The target is a nuclear transport factor 2 family protein from Polyangium.

Target sequence: MKEAEARQIIEAYFHAAMKEPDIRVFTAFFAPDGVLEDPVGTPPLRGREAIASFLEAGKSKLGPSEIVVREIITCGSESAVRWSGDLLTKRGERLNIEGIGVFTFDEQNKLRHVREFYDVAKLLAIFS

Starting minibinder: MRKRKILWDLGEQVPDKIESAELEIEDLPDGKQRATLYYYTKDGKKYPYAELISKDPADLIFVAYFLNHFIVQNPEEFANGKAKFLKFDFDKKN

Every structure here, and every gain or loss in binding, is a computational estimate rather than a measurement.

What happens when the binder takes F70P and V72T? Predicted affinity falls steeply. Both sites lie in the binder's helix, where Phe70 rests against target Val120, Ala121 and Leu124, and Val72 against target Gly41. The mutant cannot be placed reliably on the target. Proline tends to break helices, making it the likelier culprit. The starting design remains the template for further mutations.

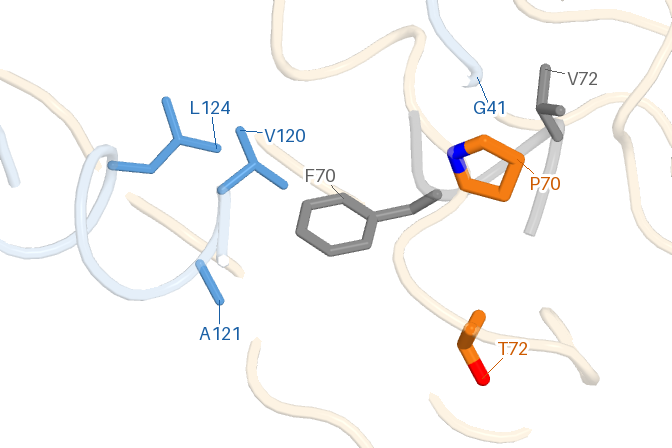
F70P and V72T near target Gly41, Val120, Ala121 and Leu124, with old side chains gray, new ones orange and target residues blue. Throughout, dashed lines are the polar contacts of just the one model drawn; a bond that most other predictions lack is treated as absent in the text.

How do Y65H and F66Y fare? They give a better predicted binder, which becomes the template. In the helix, His65 keeps tyrosine's hydrogen bond to target Thr42 and its packing, but bonds to the target backbone at Asp38 instead of Pro43. Tyr66 keeps phenylalanine's hydrophobic contacts and adds a hydrogen bond to target Tyr118. Either new bond could be helping.

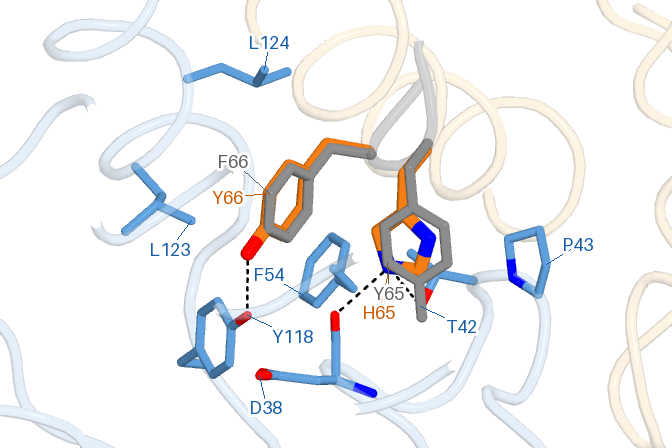
F66Y and Y65H among target Asp38, Thr42, Pro43, Phe54 and Tyr118.

What about L10E and D56N, both in loops? The mutant is expected to be a much weaker binder. Asp56 forms a salt bridge with target Lys61, which neutral asparagine cannot reproduce. Leu10 only grazes the target's Thr42 to Pro44 stretch, and glutamate finds no lasting partner. The lost charge pair is a plausible cause.

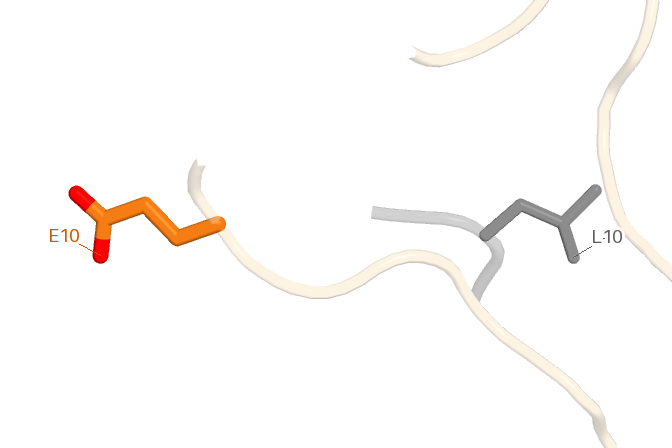
L10E, with the old binder overlaid on the new pose.

Where do H65Q and N68V lead? The design underperforms badly in silico. Gln65 touches target Pro43 but gives up histidine's hydrogen bonds and its contacts with target Leu45 and Phe54. One helical turn along, Val68 meets Pro43 as asparagine does, so the damage probably comes from losing the ring at 65.

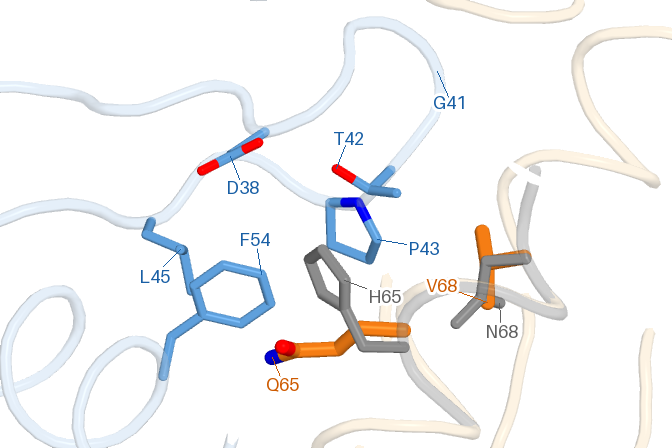
H65Q and N68V beside target Asp38, Thr42, Pro43, Leu45 and Phe54.

What do A58R and F88Q do? They make a far poorer predicted binder. Arg58 in the helix still meets target Ala57, and Gln88, on a strand, still meets target Ser128. Elsewhere, binder Asp9 loses a salt bridge to target Arg46. Arginine may be unwelcome near the target's positive Lys61, but the direct contacts do not explain the drop.

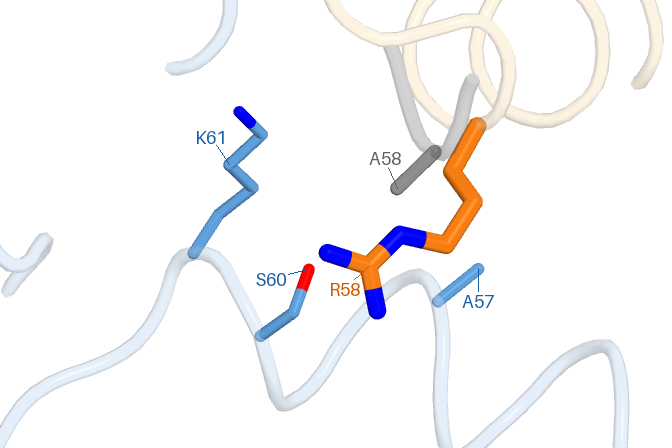
A58R beside target Ala57, Ser60 and Lys61.

How does the template respond to D59I, H65R and F88W? Predicted affinity falls sharply, and no dependable binding arrangement emerges. Isoleucine removes the charge that pairs helix residue Asp59 with target Lys61. Long, charged arginine replaces the well-connected His65 ring, and tryptophan adds bulk by target Ser128. Any of these might be responsible.

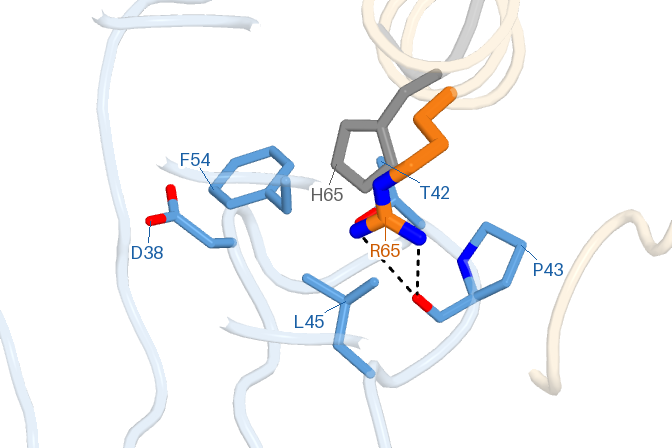
H65R with target Asp38, Thr42, Pro43, Leu45 and Phe54.

And D56E with L67T? This pair is far inferior by the score. Glutamate keeps Asp56's charge yet loses the salt bridge to target Lys61, suggesting that side-chain length matters too. Leu67 merely brushes target Leu124, and Thr67 makes no consistent contact, although its branched side chain might also unsettle the helix.

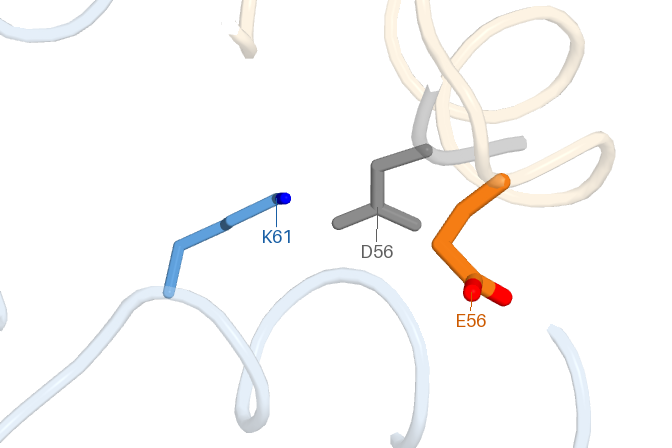
D56E and target Lys61.

What comes of D59N and F90Y? The result is a much poorer predicted binder. Asn59 holds target Lys61 with a hydrogen bond in place of a salt bridge, and binder Asp56 loses its own bridge to that lysine. In a loop, Tyr90 keeps target Ser128 and also reaches Phe127. Weaker attraction to Lys61 looks the likelier explanation.

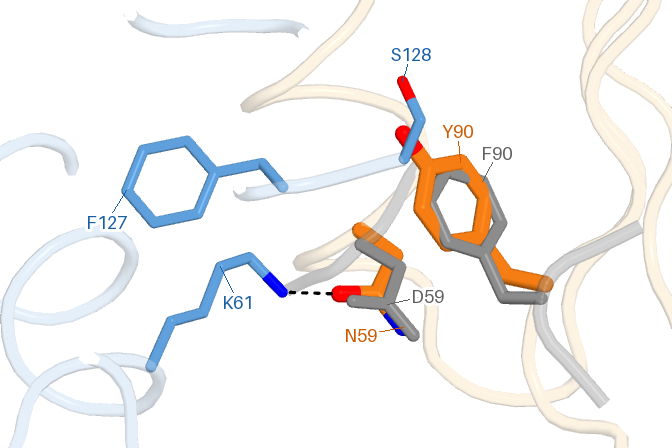
F90Y and D59N with target Lys61, Phe127 and Ser128.

What if the mutations are D9A and F70Y? Predicted affinity drops a long way. On the first strand, Ala9 trades a salt bridge with target Arg46 for contact with Pro43, though binder Glu12 takes over the arginine. Tyr70 loses phenylalanine's hold on target Val120 and Leu124, perhaps because a hydroxyl suits that greasy surface poorly.

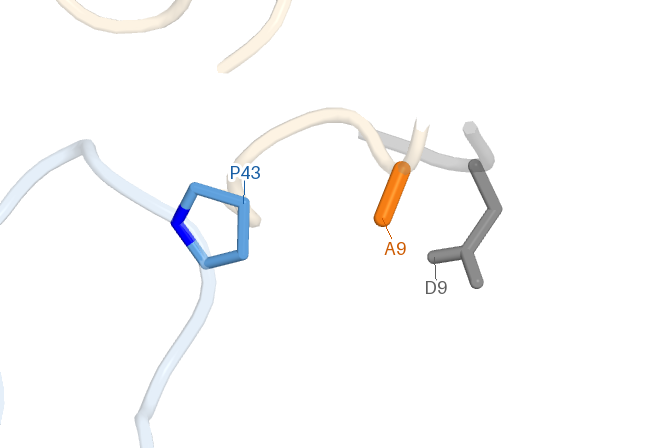
D9A near target Pro43, with the old binder overlaid on the new pose.

How do A58V and F90Y work together? The design is expected to bind far more weakly. Val58 keeps target Ala57 and extends to Lys61, while Tyr90 stays against target Ser128. Binder Phe70 slips off target Val120, but the contacts offer little to explain so large a loss.

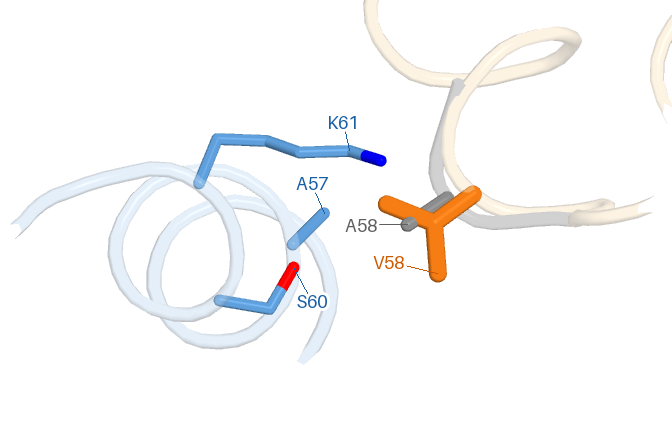
A58V next to target Ala57, Ser60 and Lys61.

What follows from Q13Y, Y66F and N68T? Predicted affinity rises, and all three pass into the template. In its loop, Gln13 simply leans on target Val40 and Gly41. Tyr13 does that while hydrogen bonding to target Glu37 and the backbone of Gly41 and Thr42. Phe66 gives up the bond to target Tyr118 but retains the packing, and Thr68 still touches target Pro43. Binder His69 also gains bonds to the target backbone. Tyr13 seems the main contributor, though it is never tested alone.

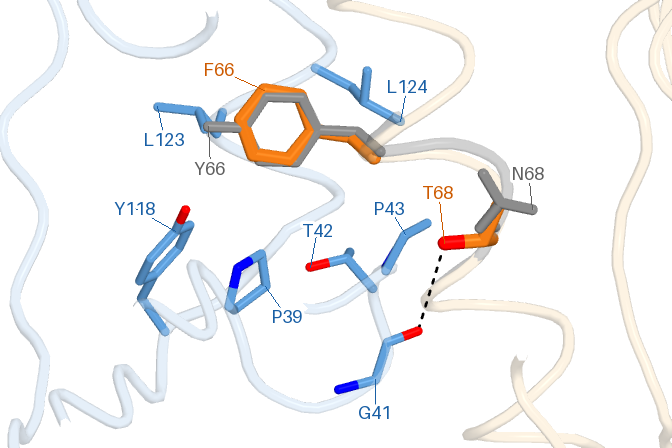
Y66F and N68T among target Pro39, Pro43, Tyr118, Leu123 and Leu124.

What is the effect of T68V and H69Y? The mutant underperforms the template in silico. Val68 preserves the contact with target Pro43. Its helix neighbour Tyr69 lies against target Pro39, Val40, Gly41 and Val120, but lacks His69's hydrogen bonds to the target backbone, and binder Tyr13 loses its backbone bonds too. Extra packing apparently fails to make up for them.

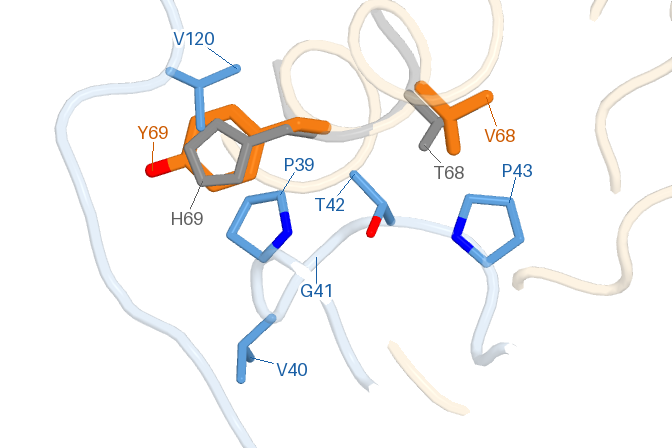
H69Y and T68V by the target's Pro39 to Pro43 loop and Val120.

How about F62Y and L67N in the helix? This is a far poorer predicted binder. Tyr62 meets the same target residues as phenylalanine, namely Phe54, Ala57, Gly58 and Phe127, and position 67 stays at the fringe. Binder Tyr13 again loses its bonds to the target backbone. Burying polar groups may be costly, but the local contacts leave the cause open.

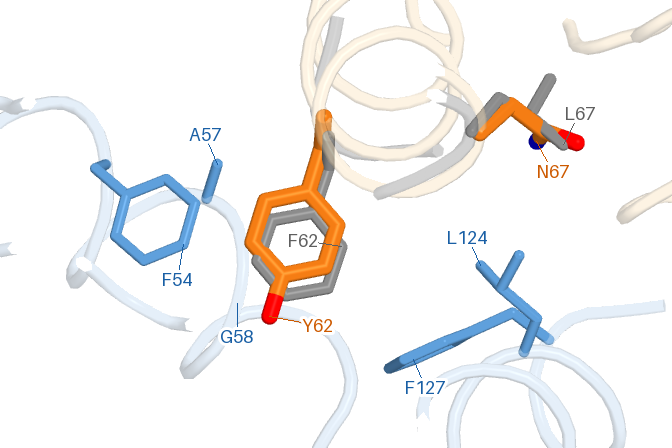
F62Y and L67N with target Phe54, Ala57, Gly58, Leu124 and Phe127.

What does pairing A58V with V72T do? The design outperforms the template in silico and replaces it. Thr72 is about valine's size and keeps its contact with target Gly41, while adding a hydrogen bond to that residue's backbone. Val58 again reaches target Lys61. Each mutation appears earlier in a losing pair, which suggests that their partners there, F90Y and F70P, do the harm, although the template has also changed.

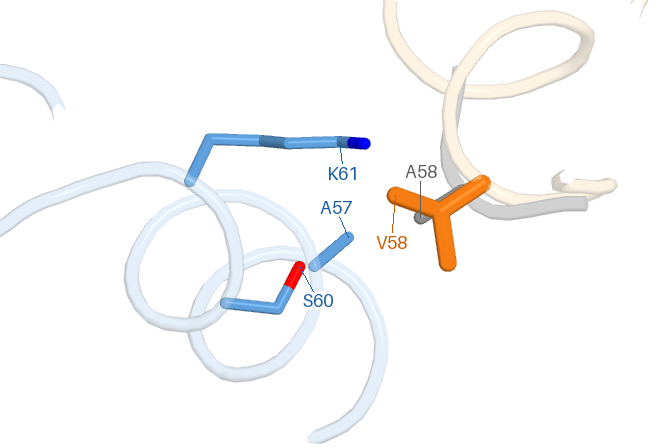
A58V with target Ala57, Ser60 and Lys61.

Where do L10E, F66Y and F90Y take the design? It is markedly inferior by the score. Glu10 loses leucine's contact with target Pro43. This time Tyr66 makes no hydrogen bond to target Tyr118 and loses touch with Leu124. Tyr90 gains a bond to the backbone of target Phe127, but binder Tyr13 loses its bonds to target Glu37 and Gly41. Since F66Y also features in an earlier improvement, its value may depend on its company.

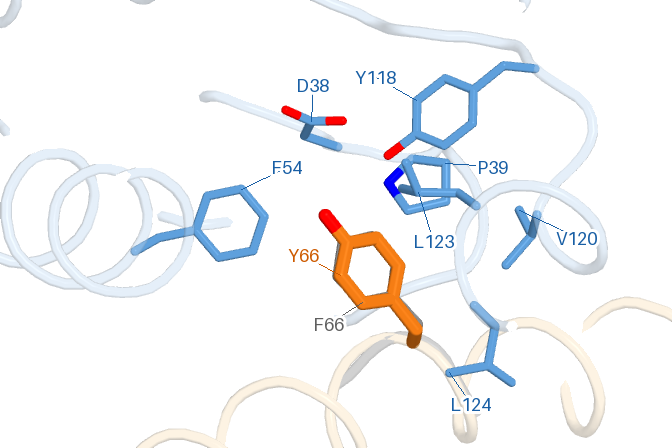
F66Y among target Pro39, Phe54, Tyr118, Val120, Leu123 and Leu124.

What happens with E12F and F66V? The mutant is expected to be a weaker binder. Phe66 spans target Pro39, Phe54, Tyr118, Val120, Leu123 and Leu124, whereas valine reaches only Leu124, probably leaving the pocket underfilled. In the loop, Phe12 removes a negative charge close to target Glu37 but sacrifices a salt bridge to target Arg46.

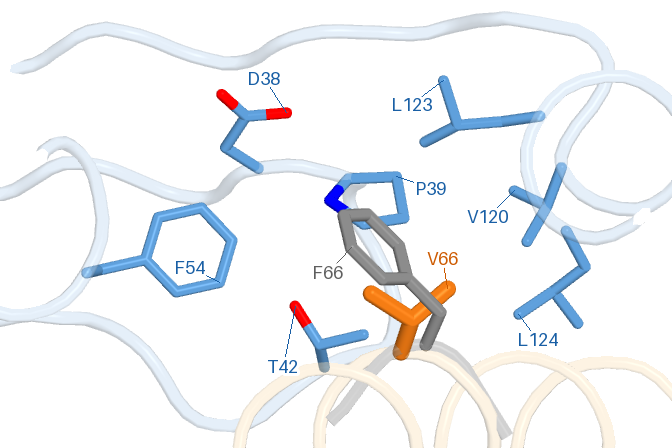
F66V among target Pro39, Phe54, Val120, Leu123 and Leu124.

The best design overall carries Q13Y, A58V, Y65H, N68T and V72T. It is a far better predicted binder than the start, with a confidently modelled interface.

Final sequence: MRKRKILWDLGEYVPDKIESAELEIEDLPDGKQRATLYYYTKDGKKYPYAELISKDPVDLIFVAHFLTHFITQNPEEFANGKAKFLKFDFDKKN

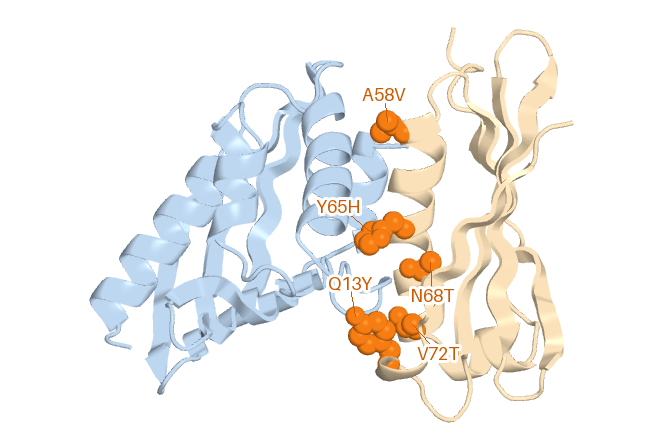
The final complex, with the target pale blue, the binder pale orange and side chains that differ from the start as orange spheres.

So what does this target want? The predictions favor a helix that lays Phe62, Phe66 and Phe70 across the hydrophobic surface around target Phe54, Val120, Leu124 and Phe127. Tyrosine can also serve at 66 in some settings.

Along the target's Glu37 to Pro44 stretch, they favor side chains that both pack and hydrogen bond, especially to exposed backbone: binder Tyr13, His65, His69 and Thr72. Binder Leu10 and Thr68 cover target Pro43. Around target Lys61, they favor short, negative aspartates at binder positions 56 and 59, with a small nonpolar residue such as valine at 58.

The predictions disfavor designs that replace those aspartates, drop the ring at 65 or 66, enlarge His69 to tyrosine or put proline in the helix. Designs with glutamate at 10, a polar residue at 67, a replacement for Phe88, or tyrosine at 62, 70 or 90 also fare poorly. Because mutations always arrive in groups, each single-position preference remains an inference.